# Fitting a nanobody to a Priestia peptidoglycan-binding domain

How does a binder grip a helical surface where oily side chains lie among charged and polar ones? Burying leucine, methionine and aromatic rings is generally favorable, but a polar group stripped of water needs a new partner. The target posing this problem is a peptidoglycan-binding domain-containing protein from Priestia, and the binder is a nanobody with three variable loops, CDR1 to CDR3.

Target sequence: MLIKYGDRGNQVQLIQRMLIHLGYSLFGGADGIFGSSTLKAVEAFQQALYLQVDGLVGPKTLEKLYIKFNKTMF

Starting nanobody: QVQLVESGGGLVQAGGSLRLSCAASRRISNDLADAWFRQAPGKEREFVAKILGLINRTTYGDSVKGRFTISRDNAEYLVYLQMDSLKPEDTAVYYCAARVFRASRSSGDIEVYWGQGTQVTVSS

All structures and outcomes here are computed, with no measured affinities behind them. Residues are numbered sequentially along each chain, without an antibody numbering scheme. Substitutions are always in the binder, and each mutant is made from and compared with the incumbent, the best design so far.

## L32W, L52I and A98V

Do L32W, L52I and A98V give better predicted affinity than the starting design has? No, far poorer, and no reliable pose emerges. In the starting design, CDR1's L32 nestles against target M18, Y66 and F69, CDR2's L52 rests on target Y66, and CDR3's A98 only grazes target F74. Tryptophan may be too bulky for its space, but the three effects cannot be separated.

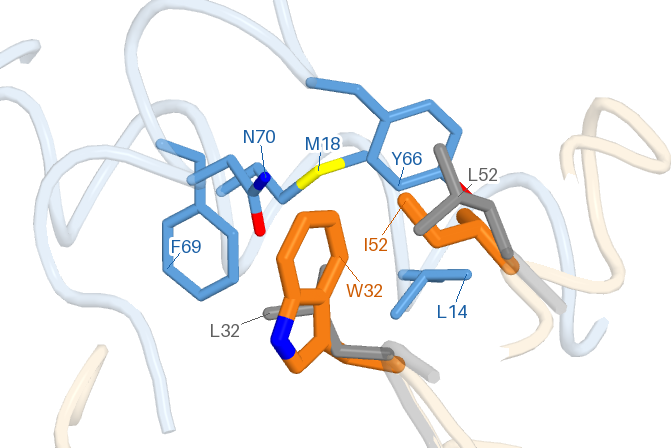
L32W and L52I near target M18, Y66 and F69, with old side chains gray, new ones orange and target residues blue. These views use one predicted model apiece and draw its polar contacts as dashes; a bond that most other predictions lack is treated as absent in the text.

## L32A, L54I and I55V

With L32A, L54I and I55V, is the binder predicted to become less sticky? Yes, much less, with no dependable placement on the target. In CDR2, L54 originally lies among target M1, Q11, L14, I15, L62 and Y66, while I55 touches the last two. Shortening positions 32 and 55 while moving the branch point at 54 plausibly spoils the hydrophobic fit.

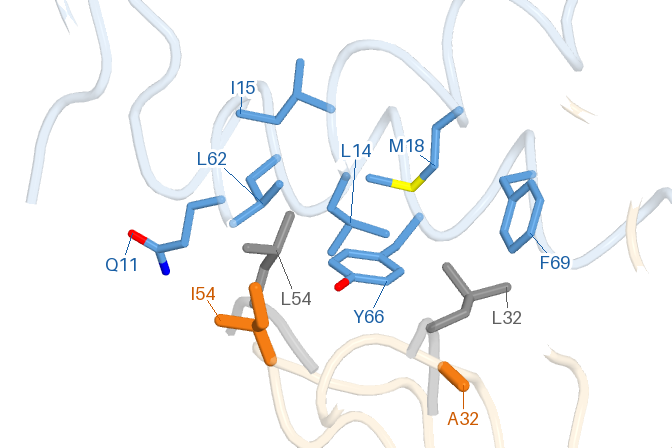
L54I and L32A beside target L14, M18, L62 and Y66.

## S29D, A35P and L54I

Do S29D, A35P and L54I render the binder less effective in the model? Yes, far less, and its position becomes uncertain. In CDR1, S29 only brushes target N10, while A35 contacts target F74. Proline could distort the backbone there, so this second failure involving L54I still does not establish isoleucine as the cause.

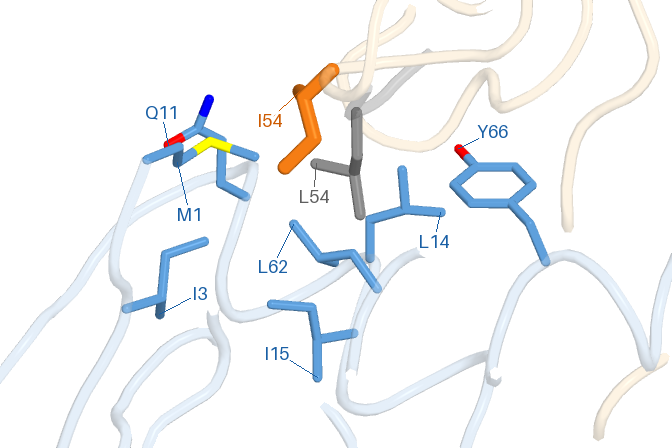
L54I laid onto the earlier design's pose, among target Q11, L14, I15, L62 and Y66.

## R99S

Is R99S expected to improve, impair or maintain binding? It likely improves it, and this mutant becomes the incumbent. In CDR3, R99 contacts target F74 and hydrogen-bonds to the backbone of target F69. Serine keeps the F74 contact and bonds to the backbone of target T72 instead.

Binder A33, K50 and I110 also gain contacts with target T72 or M73, suggesting that the smaller residue lets the target's tail settle in. The gain comes despite losing the salt bridge from binder R57 to target E63 and the backbone hydrogen bond from binder L32 to target Y66.

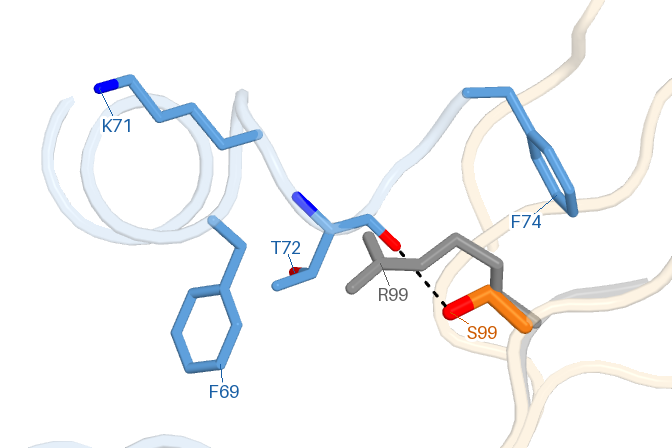
R99S beside target F69, T72 and F74.

## I110T

Is the predicted effect of I110T on affinity positive, negative or null? Strongly negative. CDR3's I110 sits against target H21, F69 and T72, whereas threonine just skims the latter two. The smaller, more polar side chain probably leaves F69 poorly covered. New CDR3 backbone hydrogen bonds to target R17 and a restored salt bridge to target E63 do not compensate.

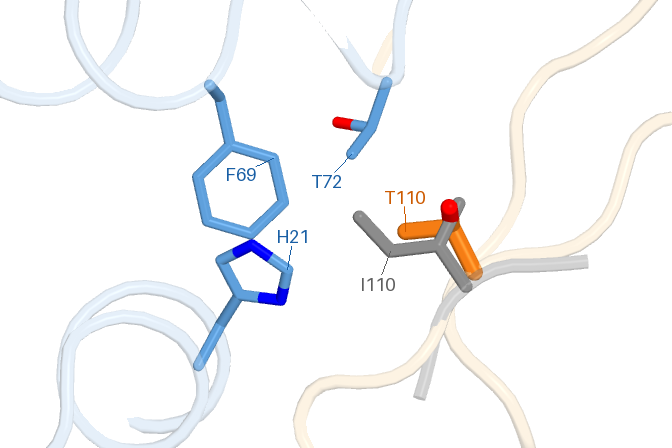
I110T near target H21, F69 and T72.

## A97P, S99I and F101L

Do A97P, S99I and F101L compromise predicted binding? Yes, severely, leaving no trustworthy pose. In the incumbent's CDR3, A97 and S99 meet target F74, and F101 spans target L14, R17, M18 and F69. This mutant constrains the backbone, removes serine's hydroxyl and gives up a broad aromatic ring, any of which could be costly.

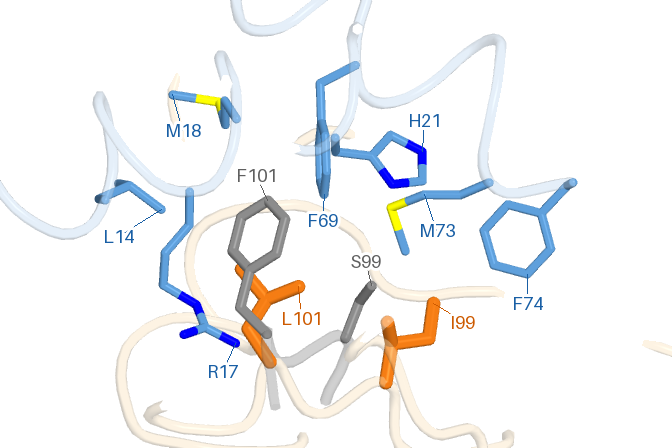
F101L and S99I with target L14, R17, M18, F69 and F74.

## I55N

Does I55N give better modelled affinity than the incumbent has? No, far poorer. I55 lies against target L62 and Y66, but asparagine leaves both and only grazes target N70. The binder shifts, and its L32 loses target M18. A polar amide appears to be a poor replacement for hydrocarbon on this patch.

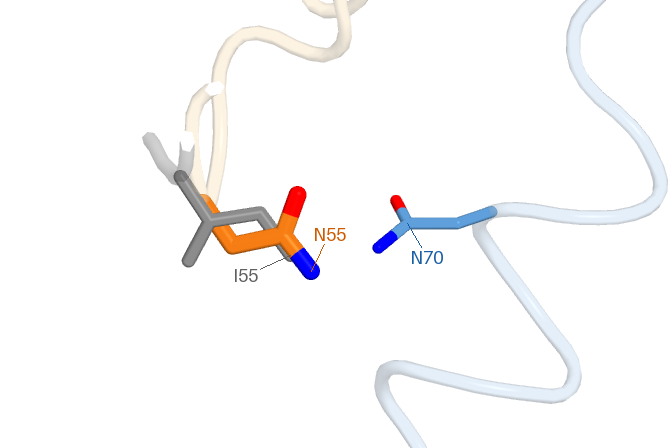
I55N near target N70, with the old binder laid onto the new pose.

## N30A, L32S and R105L

With N30A, L32S and R105L, is the binder expected to be less sticky? Yes, far less, and no convincing complex forms. In the incumbent, CDR1's N30 hydrogen-bonds to target R17, and L32 touches target M18, Y66, F69 and M73. CDR3's R105 rests on target A30 and D31, with a backbone-to-backbone bond to A30. Placing polar serine in L32's oily surroundings is one suspect, though the other substitutions may contribute.

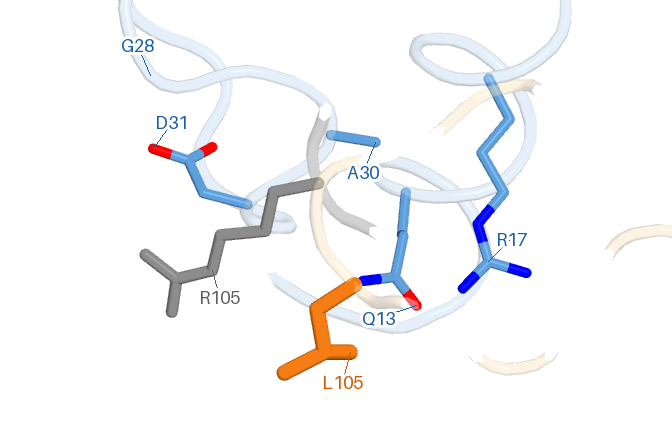
R105L near target R17, A30 and D31.

## N30W, L54M and I55L

Do N30W, L54M and I55L render the binder less effective in the prediction? No, about equally effective, so the incumbent stays. Tryptophan trades N30's hydrogen bond to target R17 for contact with target N10, Q11 and L14. M54 keeps leucine's contacts and adds target L14, while L55 holds target L62 and Y66 and reaches E63. Both CDR2 positions remain hydrophobic, which may be why the combination is tolerated.

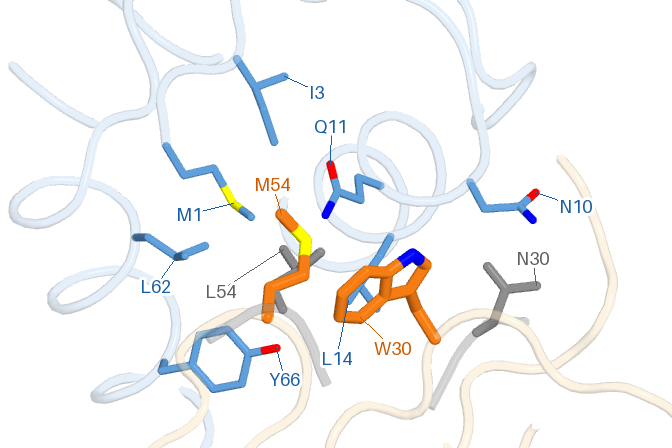
L54M and N30W beside target N10, Q11, L14, L62 and Y66.

## I55L

Is I55L alone expected to improve, impair or maintain binding? It likely improves it, and joins R99S in the incumbent. Leucine keeps isoleucine's contacts with target L62 and Y66 and adds target E63. Binder L32 regains its backbone bond to Y66 and binder R57 its salt bridge to E63, although binder K50 loses its bond to the backbone of target M73.

Branching farther from the backbone seems to suit this helix face. The result also suggests that N30W, L54M or both offset the benefit in the previous mutant.

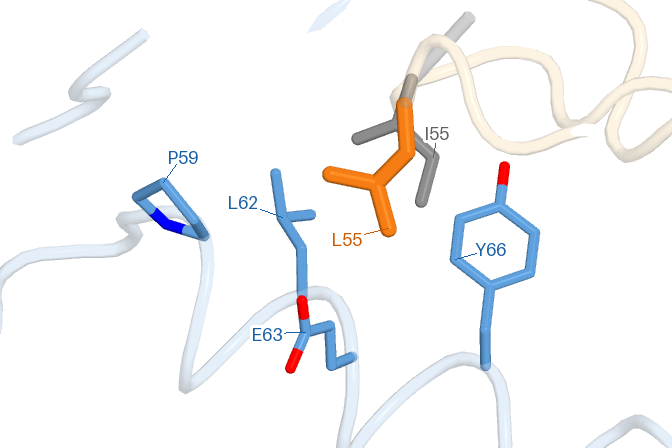
I55L against target L62, E63 and Y66.

## N30L

Is the computed effect of N30L positive, negative or null? Essentially null, so it is not kept. In the current incumbent, N30 only brushes target N10 and L14. Leucine makes fuller contact with target Q11 and L14, and binder Y77 gains a hydrogen bond to target N10, but these additions bring no clear advantage.

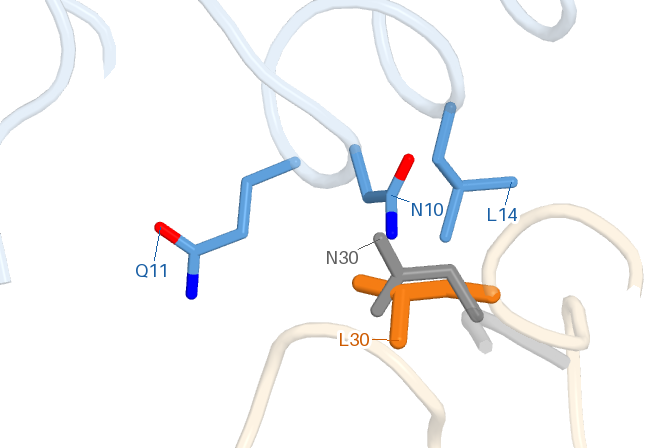
N30L near target N10, Q11 and L14.

## L32Y, L52M and R57I

Do L32Y, L52M and R57I compromise modelled binding? Yes, badly, and the binder finds no reliable position. L32 and L52 both touch target Y66 and M73 in the incumbent, and CDR2's R57 pairs with target E63. Tyrosine may crowd the space that leucine fills, but the altered neighbor and the removed charge prevent a firm attribution.

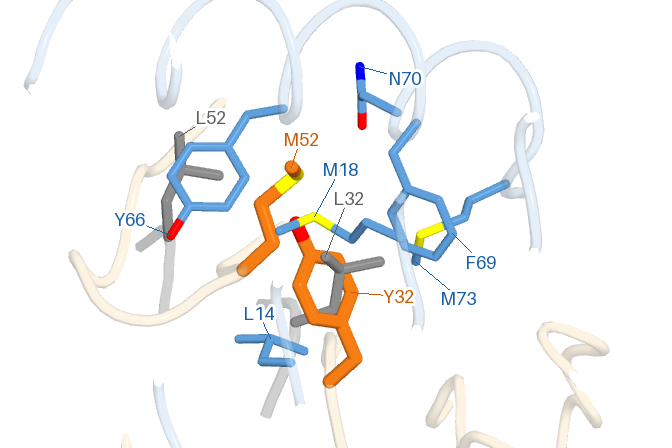
L32Y and L52M with target M18, Y66, F69 and M73.

## S107R

Does S107R give better predicted affinity than the incumbent has? No, about equal, and serine stays. CDR3's S107 grazes target R17 and I20, and arginine likewise only skims target I20 and H21. Binder F101 gains contact with H21, while binder S104 and R105 lose backbone bonds to target R17 and A30. This edge of the interface seems able to rearrange at little cost.

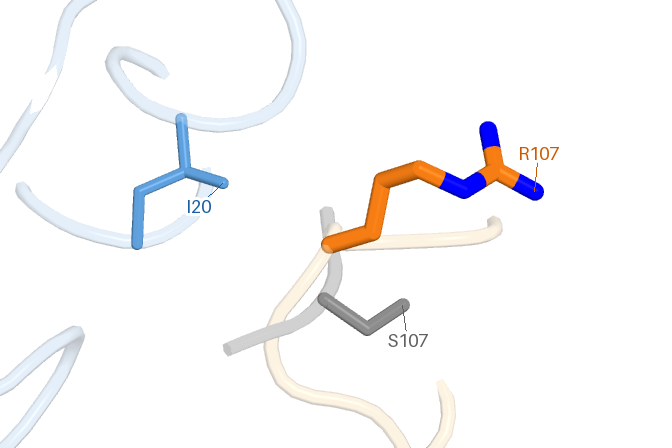
S107R beside target I20.

## N30L, R57K and D109E

With N30L, R57K and D109E, is the binder predicted to become less sticky? No, it becomes stickier, and all three enter the incumbent. L30 again settles on target Q11 and L14. K57 gives up arginine's salt bridge to target E63, and CDR3's position 109 has no lasting target contact as either aspartate or glutamate. Since N30L alone makes little difference, these contacts do not explain the gain, and no single substitution earns the credit.

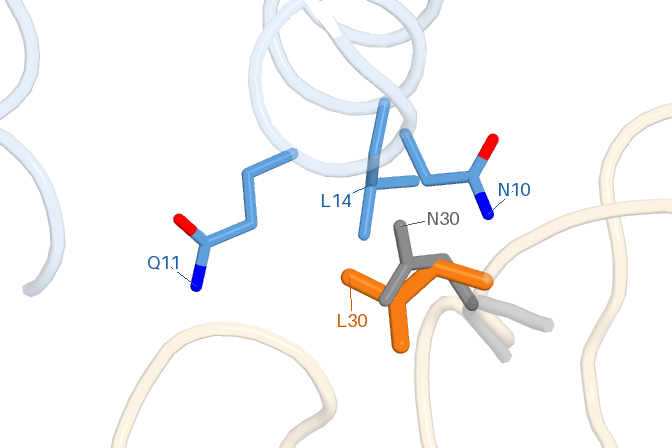
N30L alongside target N10, Q11 and L14.

## L54N

Does L54N render the binder less effective in the model? Yes, far less. Asparagine still touches target Q11, L14 and L62, keeps the backbone bond to target Y66 and adds a hydrogen bond to Q11's backbone. However, it loses leucine's packing against Y66, and binder L32 and S99 lose hydrogen bonds. The new bond probably cannot repay the cost of burying an amide among hydrophobic groups.

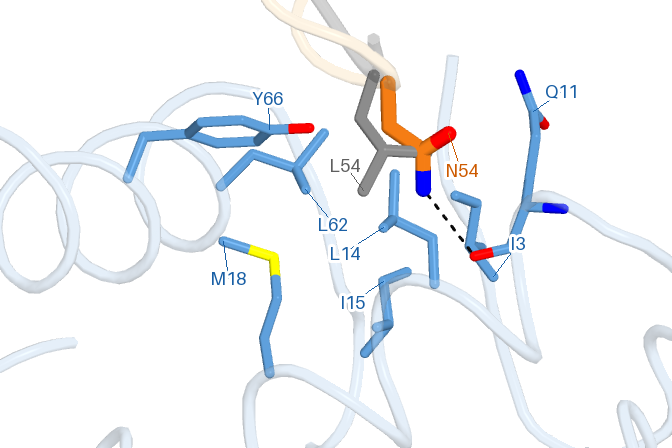
L54N among target Q11, L14, L62 and Y66.

## L32G

Is L32G expected to improve, impair or maintain binding? It likely impairs it greatly. L32 touches target L14, M18, Y66, F69 and M73, whereas glycine keeps no steady contact. The pose shifts, and binder L30 and L52 also lose packing. Changed alone, this leucine looks like an anchor, although glycine's flexibility may add to the damage.

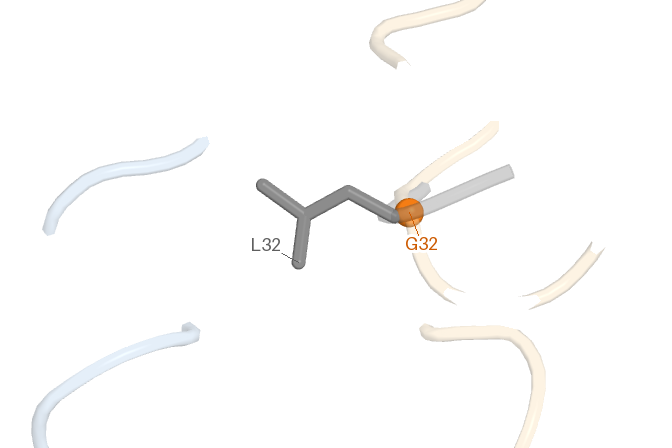
L32G with the old binder laid onto the new pose and no target residue close enough to draw.

## S106N, I110Y and V112T

Is the predicted effect of S106N, I110Y and V112T positive, negative or null? Strongly negative. In CDR3, position 106 remains barely engaged, Y110 keeps target F69 while adding target H21 and a hydrogen bond to N70, and T112 touches target F74 as valine does. Elsewhere, binder L54 loses its packing on target Y66, and binder S99 its bond to target M73. Extra bulk at 110 or polarity at 112 may unsettle the fit, but neither is tested alone.

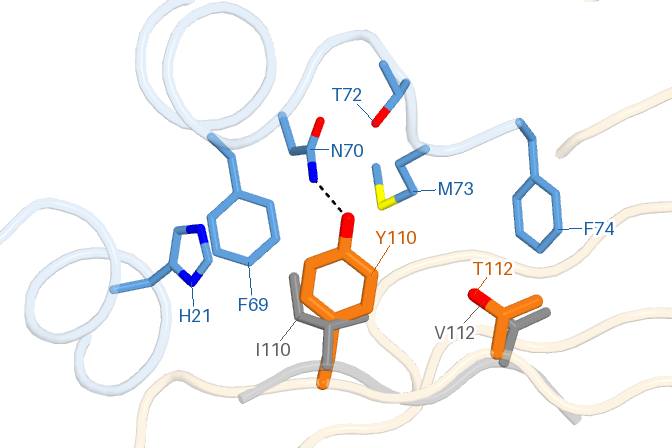
I110Y and V112T near target H21, F69, N70 and F74.

## The design carrying N30L, I55L, R57K, R99S and D109E

The best design overall carries these five substitutions. It is predicted to bind far better than the starting nanobody, with a confidently modelled interface.

Final sequence: QVQLVESGGGLVQAGGSLRLSCAASRRISLDLADAWFRQAPGKEREFVAKILGLLNKTTYGDSVKGRFTISRDNAEYLVYLQMDSLKPEDTAVYYCAASVFRASRSSGEIEVYWGQGTQVTVSS

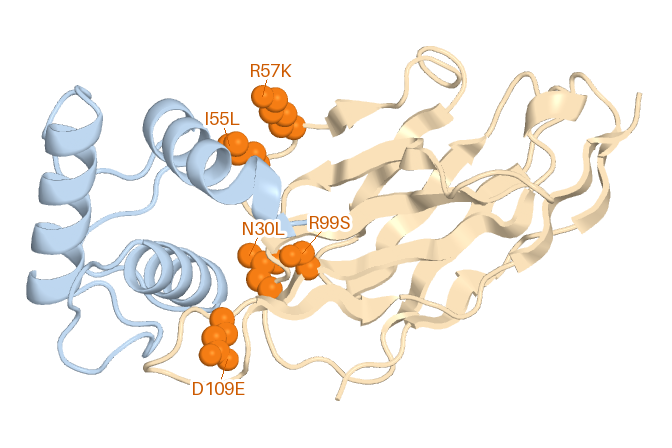
The final complex, with the target pale blue, the binder pale orange and side chains that differ from the start as orange spheres.

## What does this target want from a binder?

The predictions favor well-fitted hydrophobic side chains over target L14, M18, L62, Y66 and F69. The clearest cases are leucine at binder positions 32, 54 and 55 and isoleucine at 110. Binder F101 also spans this surface, though it is never changed alone. At binder position 99, serine is favored over arginine, bonding to the backbone of the target's tail while binder A33, A35, F37, A97 and V112 surround target F74.

The models disfavor polar replacements at 54, 55 and 110, and every mutant that replaces L32 fares far worse, whether the new residue is larger or smaller. Both proline-containing mutants also fail, though alongside other substitutions. Binder positions 30 and 107 are more forgiving, and the salt bridge to target E63 appears dispensable. Above all, the predictions advise against trading hydrophobic fit for an extra hydrogen bond.